The binder covered a patch of strands and loops on a putative structural protein from Halomonas pacifica. In that patch, a strand of valine, leucine and alanine residues ran out of a turn bearing two aspartates, and neighboring loops added both polar and nonpolar side chains.

Target sequence: MTVRLTWQDNNADETGHRVYRSTTPMNVASLPAPIAELGANVLAYDDTSAPADTTCYYRVAAVKDDVLAVSSESAINTGTGETVETDL

Starting design, a 91-residue minibinder: MQQQQQQQQNGQIVIRYPAREFPALPRLIARFARARRQNGRQPYFLFDGAPARVEGDDIVFEFPDADPERVERRQRRIERLARRYERRRRS

Backbone model:
């Protein structure tokens, strides 16, 4: 299934982005390996590997040096939805 | 000399550093937060994987682990990385 994630341009000098997905709620203090690492000017990502008919939890992070800014967790059921606008 | 205050909160250890020790790192976090806060958004900030926040001019790290030895190792690593970050900003 494909889930499209979007986020806003915040003009914060970030050098990249990371996308996280899990089938259980994620602890922000112990994030899993990212499913994608993206460039600084990227504002959208298509997750083509999401399991069907499954509740998935997403976070997106902006990266600068050793600091990440991480969105709130967004939940989506891939059987009923296909787009997530994150609050990054 | 390092200035820090250690507290335990909700099964986690919280460590605070005053701005005089790490002045540039809180400013970076504030830049990340500025436009987002104006739009009512408050993302979580991580430094080397540890939740970090700015309170006043201090940087505060939260560790979900209550084991003092593991926290001490993370604290030493965070301090080393934060000092390196500060050195890079001076040049």
């Amino acid at each position: 299934m494909t889930v499209r994630l979007t986020w806003q341009d915040n003009n914060a000098d970030e050098t990249g982005h990371r996308v996280y997905r899990s089938t259980t709620p994620m602890n922000v203090a112990s994030l899993p390996a990212p499913i994608a690492e993206l460039g600084a000017n990227v504002l959208a990502y298509d997750d083509t590997s999401a399991p069907a008919d499954t509740t998935c939890y997403y976070r997106v992070a902006a990266v600068k040096d050793d600091v990440l800014a991480v969105s709130s967790e967004s939940a989506i059921n891939t059987g009923t939805g296909e787009t997530v606008e994150t609050d990054l | 000399m390092q200035q820090q205050q250690q507290q335990q909160q909700n099964g986690q250890i919280v460590i605070r550093y005053p701005a005089r020790e790490f002045p540039a790192l809180p400013r970076l976090i504030a830049r990340f937060a500025r436009a987002r806060r104006q739009n009512g958004r408050q993302p979580y900030f991580l430094f080397d994987g540890a939740p970090a926040r700015v309170e006043g001019d201090d940087i505060v790290f939260e560790f979900p682990d209550a084991d003092p030895e593991r926290v001490e190792r993370r604290q030493r690593r965070i301090e080393r990385l934060a000092r390196r970050y500060e050195r890079r900003r001076r040049s």

The binder's third strand and the following loop lay alongside the target strand, with backbone hydrogen bonds from binder residues 44, 46 and 48 to target Val70, Leu68 and Asp66, respectively. Its first helix covered target Lys64, Val67 and Ala69, and its second reached target Asp65.

Each design below carried mutations made to the working design, meaning the best one so far. All structures and effects on binding were computed, and none was tested by experiment.

## Design 1: F47H

Binder Phe47, on the third strand, rested against target Asp66 and Val67. Replacing it with histidine brought a large predicted loss, and the binder could not be placed reliably. The smaller, more polar ring probably made a poor cover for the valine.

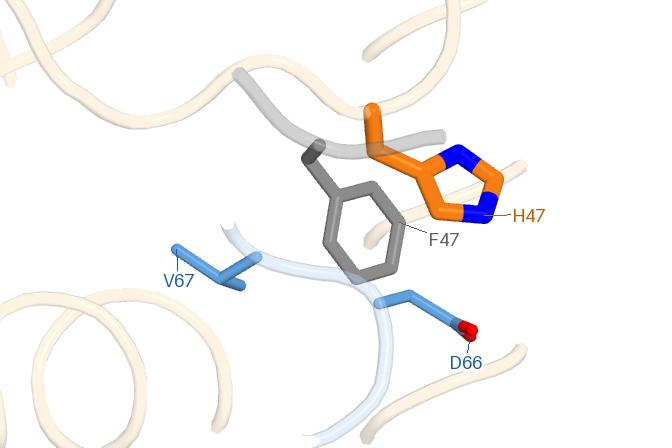
F47H beside target Asp66 and Val67, with the old side chain gray, the new one orange and target residues blue. Each close-up shows one of several predicted models, with close polar atoms joined by dashes; a bond that most other predictions lack is treated as absent in the text.

## Design 2: G49W

Tryptophan replaced binder Gly49, a loop residue that grazed target Ala29. The predicted loss was large, with no dependable model of the complex. The loop may have lacked room for the ring, or needed a backbone shape that glycine adopts easily.

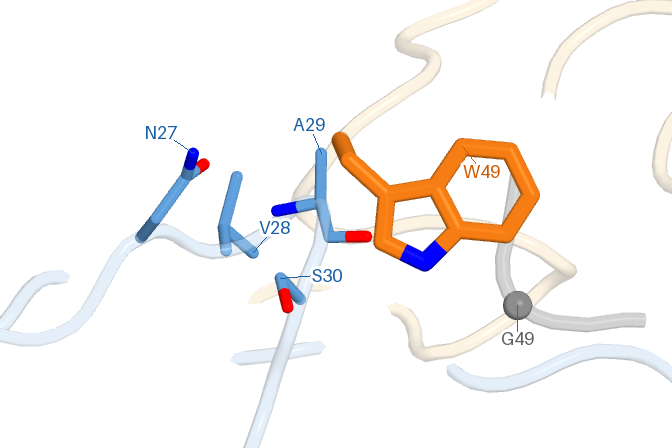
G49W laid onto the working design's pose, near target Asn27, Val28, Ala29 and Ser30.

## Design 3: F32M, R36Q, Y44Q

In the binder's first helix, Phe32 touched target Ala12, Glu14, Lys64, Val67 and Ala69, while Arg36 touched target Asn10 and Leu88. Binder Tyr44 lay against target Val28. Changing them to methionine, glutamine and glutamine gave a predicted gain, and this became the working design.

Met32 kept the contacts with target Lys64 and Val67, Gln36 only brushed the arginine's partners, and Gln44 preserved the tyrosine's packing and backbone bond. Flexible methionine may have fitted more comfortably, but the contacts did not explain the gain, and no single mutation could be credited.

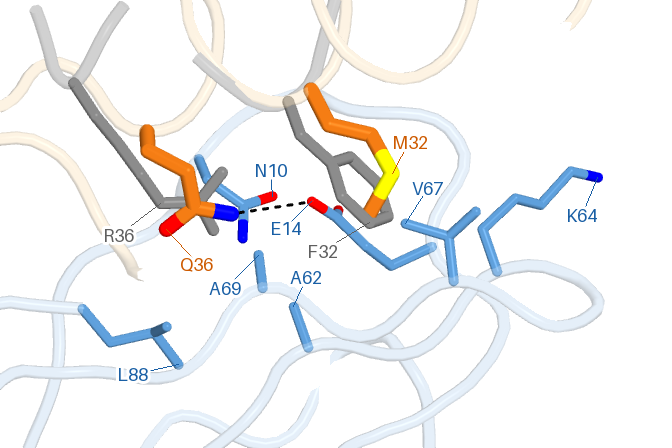
F32M and R36Q among target Asn10, Glu14, Lys64, Val67, Ala69 and Leu88.

## Design 4: R41T

Binder Arg41, in a loop touching target Asp87, became threonine. Predicted binding was essentially unchanged, so arginine stayed. Thr41 still touched Asp87 and hydrogen-bonded to its backbone, suggesting that a positive charge was dispensable here.

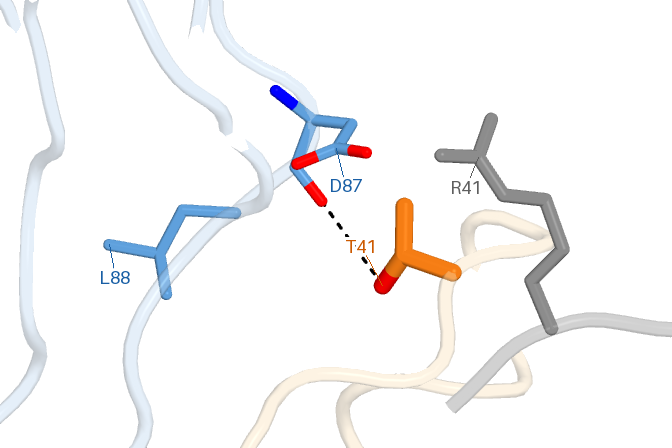
R41T near target Asp87 and Leu88, with the old binder laid onto the new pose.

## Design 5: F47W

Tryptophan took the place of binder Phe47 over target Asp66 and Val67. A large predicted loss followed. Trp47 touched the same residues, so the contacts offered no explanation, although its double ring may have been too bulky to sit well.

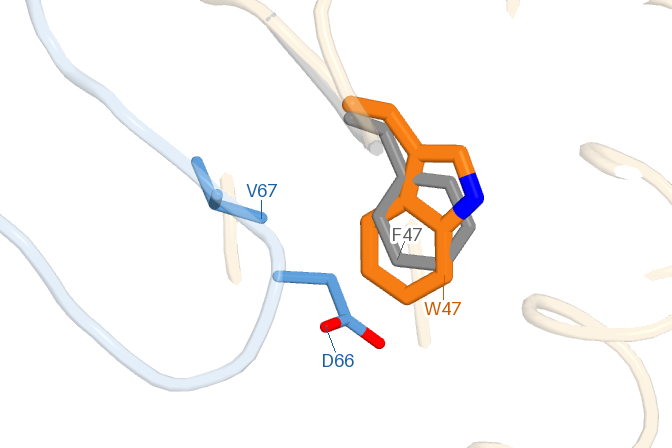
F47W against target Asp66 and Val67.

## Design 6: M32N

Binder Met32, which reached from the first helix to target Lys64 and Val67, became asparagine. The result was a large predicted loss. Asn32 merely skimmed target Asn10 and Asn11, and binder Ile29 lost its contact with target Val67. A short polar amide probably could not replace methionine's nonpolar packing.

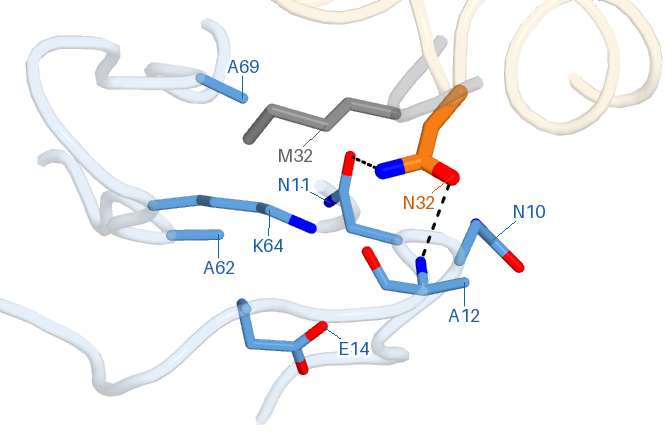
M32N with target residues including Asn10, Asn11, Ala12 and Lys64.

## Design 7: L28V, M32E, L46K

Binder Leu28 and Met32, both against target Lys64 and Val67, became valine and glutamate. Lysine replaced binder Leu46, which lay on target Val28, Leu68 and Val70. Together they caused a large predicted loss and left the binder's placement uncertain. Putting charges against nonpolar surfaces was a likely cause, though the mutations were not separated.

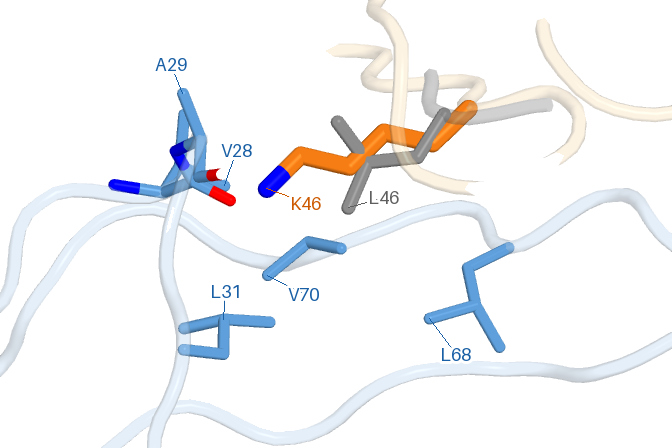
L46K laid onto the working design's pose, among target Val28, Leu31, Leu68 and Val70.

## Design 8: R41K

Lysine was substituted for binder Arg41 next to target Asp87. Neither a gain nor a loss was predicted, and the mutation was not kept. Lys41 touched target Asp87 and Leu88 and bonded to the latter's backbone. Elsewhere, binder Gln36 gained a hydrogen bond to target Asn10 while binder Arg31 lost its salt bridge to target Asp13, changes that may have offset each other.

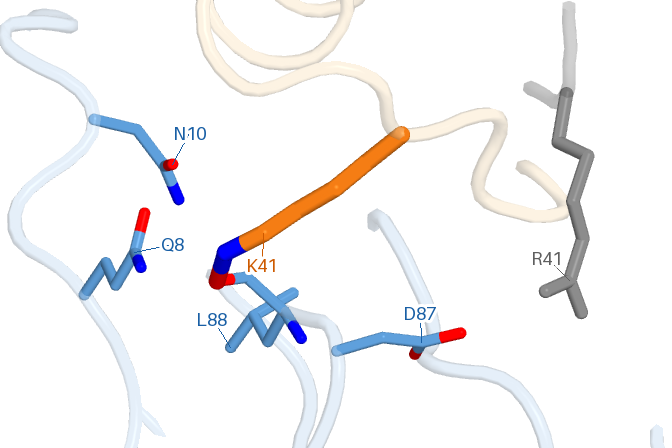
R41K near target Gln8, Asn10, Asp87 and Leu88, with the old binder laid onto the new pose.

## Design 9: F47A

Alanine removed the ring that binder Phe47 held against target Asp66 and Val67. This produced a large predicted loss. Ala47 hardly reached either residue, binder Ile29 left target Val67, and binder Asp48 came near the like charge of target Asp66. A new contact between binder Met32 and target Ala62 apparently could not make up for the missing ring.

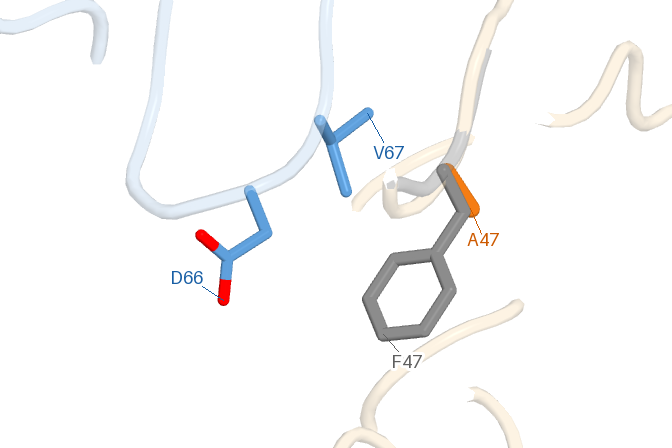
F47A beside target Asp66 and Val67.

## Design 10: M32N, L46W, F47N

Asparagine replaced binder Met32 and Phe47, which both touched target Val67, and tryptophan replaced binder Leu46 on target Val28, Leu68 and Val70. The predicted loss was large, and no trustworthy arrangement emerged. M32N had been damaging alone, and a second amide near Val67 plausibly added to the problem. The tryptophan's share remained unknown.

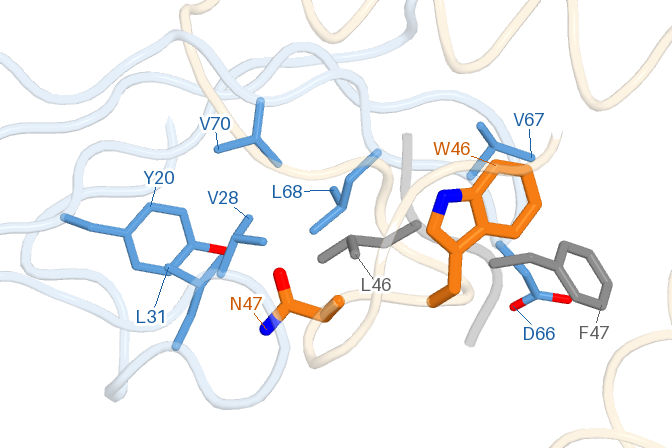
L46W and F47N laid onto the working design's pose, near target Val28, Asp66, Val67, Leu68 and Val70.

## Design 11: L46Y, F47R, R84F

Binder Leu46 and Phe47, whose partners included target Leu68 and Val67, became tyrosine and arginine. Phenylalanine replaced binder Arg84, which formed a salt bridge from the second helix to target Asp66. The combination suffered a large predicted loss, with no reliable binding geometry. Disturbed strand packing and removal of the bridging charge could both have contributed.

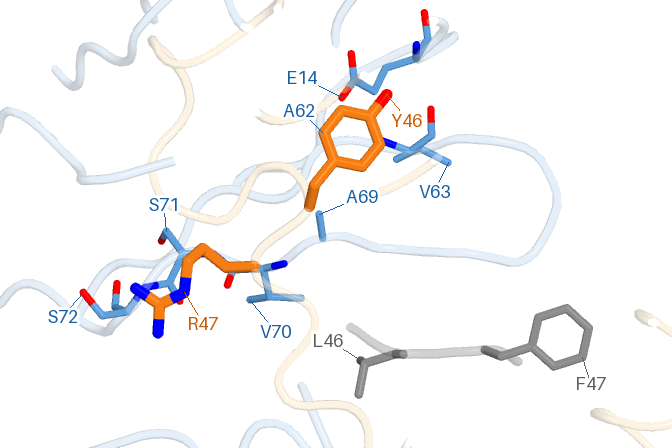
L46Y and F47R laid onto the working design's pose, with target Glu14, Ala62, Val63, Ala69 and Val70.

## Design 12: M32F, Q44K, L46K

Binder Met32, on target Lys64 and Val67, reverted to phenylalanine, while binder Gln44 and Leu46, both touching target Val28, became lysines. A large loss was predicted, and the complex could not be modeled with confidence. As in design 7, a charge at position 46 was a reasonable suspect, since burying lysine among nonpolar groups is costly.

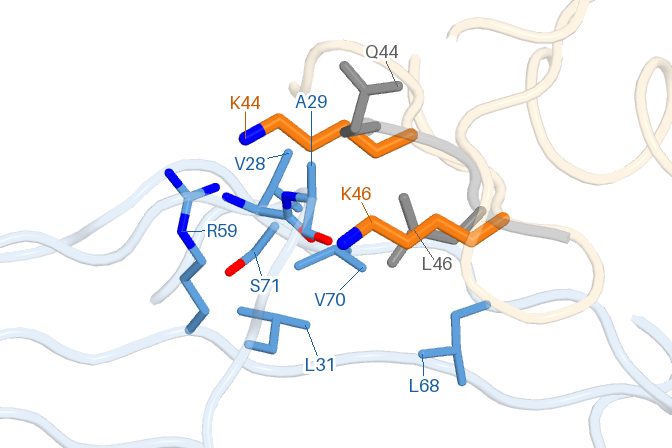
L46K and Q44K laid onto the working design's pose, near target Val28, Arg59, Leu68 and Val70.

## Design 13: F47Q

Glutamine stood in for binder Phe47 at target Asp66 and Val67. It led to a large predicted loss, leaving the binder without a convincing position. A flexible polar chain presumably lacked the broad, flat packing face of a phenyl ring.

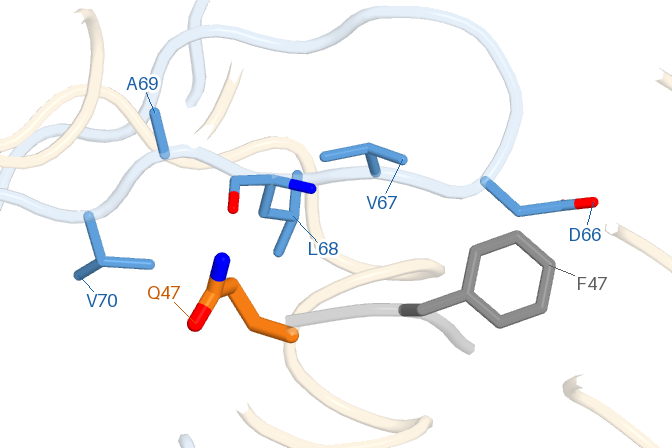
F47Q laid onto the working design's pose, along target Asp66 through Val70.

## Design 14: L25I, L28W, F45S

In the binder's first helix, Leu25 grazed target Val67 and Leu28 touched target Lys64 and Val67. On its third strand, Phe45 covered target Ala69. Mutating them to isoleucine, tryptophan and serine ended in a large predicted loss.

Trp28 spread across target Val63, Lys64 and Val67 through Ala69, but Ile25 made no consistent contact and Ser45 only faint ones. Binder Met32 shifted from target Lys64 and Val67 to Ala69, which binder Pro43 no longer touched. The bulky tryptophan and missing phenyl ring may have rearranged the packing, at a cost that new hydrogen bonds from binder Gln36 and Gln44 did not repay.

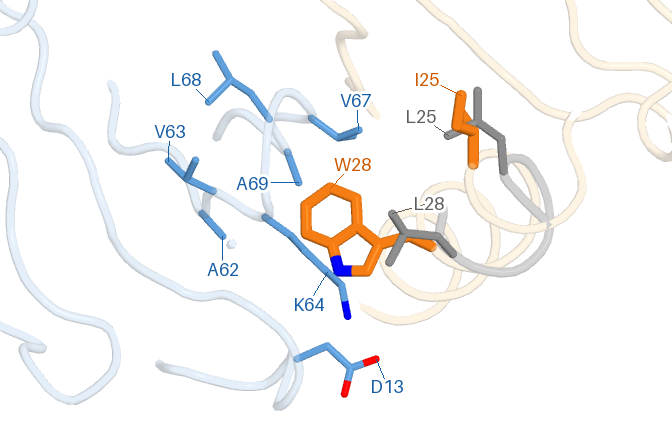
L28W and L25I with target Val63, Lys64, Val67, Leu68 and Ala69.

## Design 15: L81R

Binder Leu81, in the second helix, only just reached target Asp66. Arginine there yielded a predicted gain and joined F32M, R36Q and Y44Q in the working design. Arg81 formed a salt bridge with Asp66, so a long, positive side chain seemed to suit the acidic turn better than leucine. It may also have eased repulsion from binder Asp48, which now lay close to that aspartate.

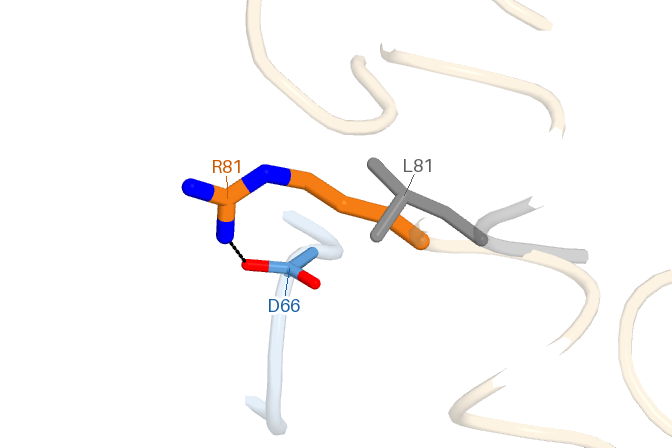
L81R beside target Asp66.

## Design 16: A35R, L46Q, F47Y

Arginine replaced binder Ala35, a first-helix residue lightly touching target Asn10 and Ala12. Binder Leu46, on target Val28, Leu68 and Val70, became glutamine, and binder Phe47, on target Asp66 and Val67, became tyrosine. The outcome was a predicted loss.

Arg35 lay against target Ala12, and Tyr47 kept the old ring's partners. Gln46 bonded to the backbone of target Val28 but no longer packed against either valine, while binder Arg41 let go of target Leu88. Thinner packing at position 46 was a possible cause, though this design alone could not establish it.

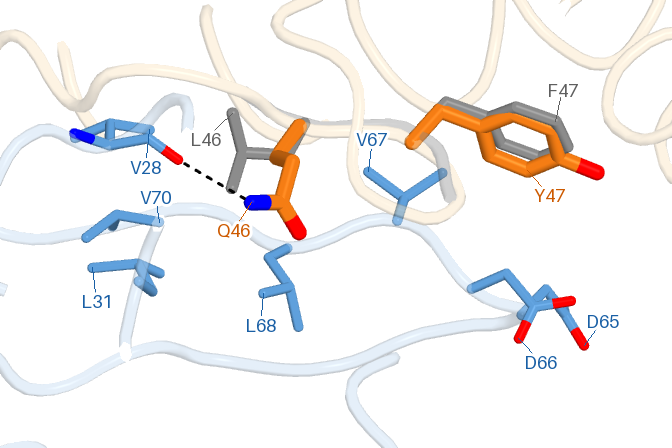
L46Q and F47Y among target Val28, Asp66, Val67, Leu68 and Val70.

## Design 17: L46Q

Here the only mutation put glutamine in place of binder Leu46, against target Val28, Leu68 and Val70. The predicted loss was large. Gln46 retained the backbone bond to Leu68 and added a hydrogen bond to the backbone of Val28, but lost touch with Val70. The new bond apparently could not substitute for leucine's nonpolar fit. Why the loss had been milder in design 16 was unclear from the contacts.

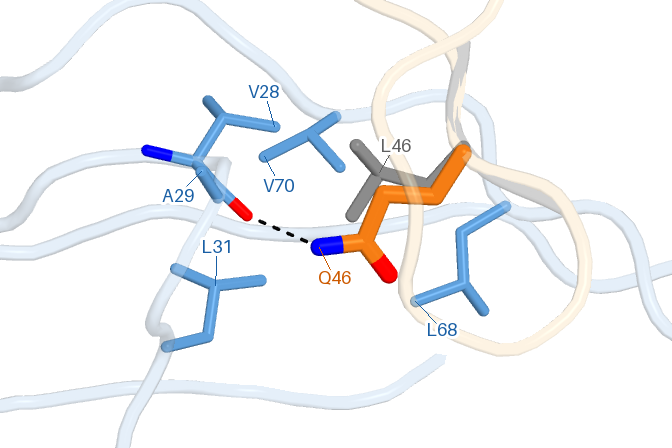
L46Q among target Val28, Ala29, Leu31, Leu68 and Val70.

## Design 18: F47Y

Tyrosine added a hydroxyl to binder Phe47, over target Asp66 and Val67. Predicted binding held about level, and phenylalanine was retained. Tyr47 kept both contacts, although binder Arg84 lost its salt bridge to target Asp66. Set beside histidine, tryptophan, alanine and glutamine, this suggested that the site preferred a single six-membered aromatic ring.

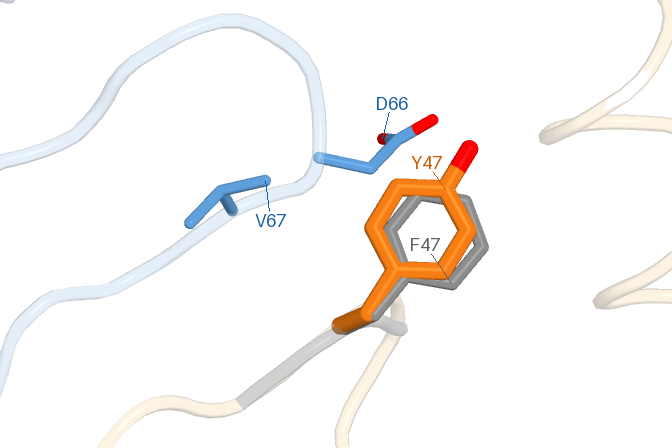
F47Y against target Asp66 and Val67.

## The final design and its lessons

The best overall was design 15, carrying F32M, R36Q, Y44Q and L81R. It showed a large predicted gain over the start, and its interface was modeled with confidence.

Final sequence: MQQQQQQQQNGQIVIRYPAREFPALPRLIARMARAQRQNGRQPQFLFDGAPARVEGDDIVFEFPDADPERVERRQRRIERRARRYERRRRS

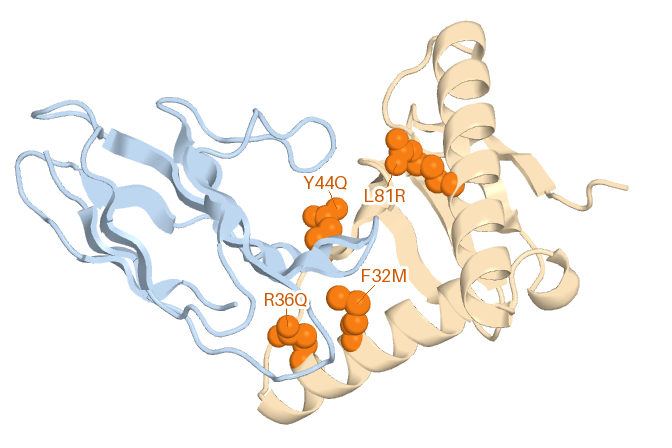
The final complex, with the target pale blue, the binder pale orange and side chains that differ from the start as orange spheres.

The predictions favored a binder that paired its backbone with target Asp66, Leu68 and Val70 and surrounded that pairing with well-fitted nonpolar side chains. These were leucine at binder position 46, against target Val28, Leu68 and Val70, and phenylalanine or tyrosine at 47 with a nonpolar residue such as methionine at 32, both over target Val67. At the acidic turn they favored positive charge, with binder Arg81 joining Arg84 at target Asp66. Binder position 41 was more tolerant, accepting arginine, lysine or threonine.

The predictions disfavored a short polar residue at binder position 32, a polar one at 46, tryptophan at 49, and any tested replacement at 47 other than tyrosine. Charges at 32 or 46, and added bulk at 28 with loss of the ring at 45, also looked best avoided, although that evidence came only from combined mutations.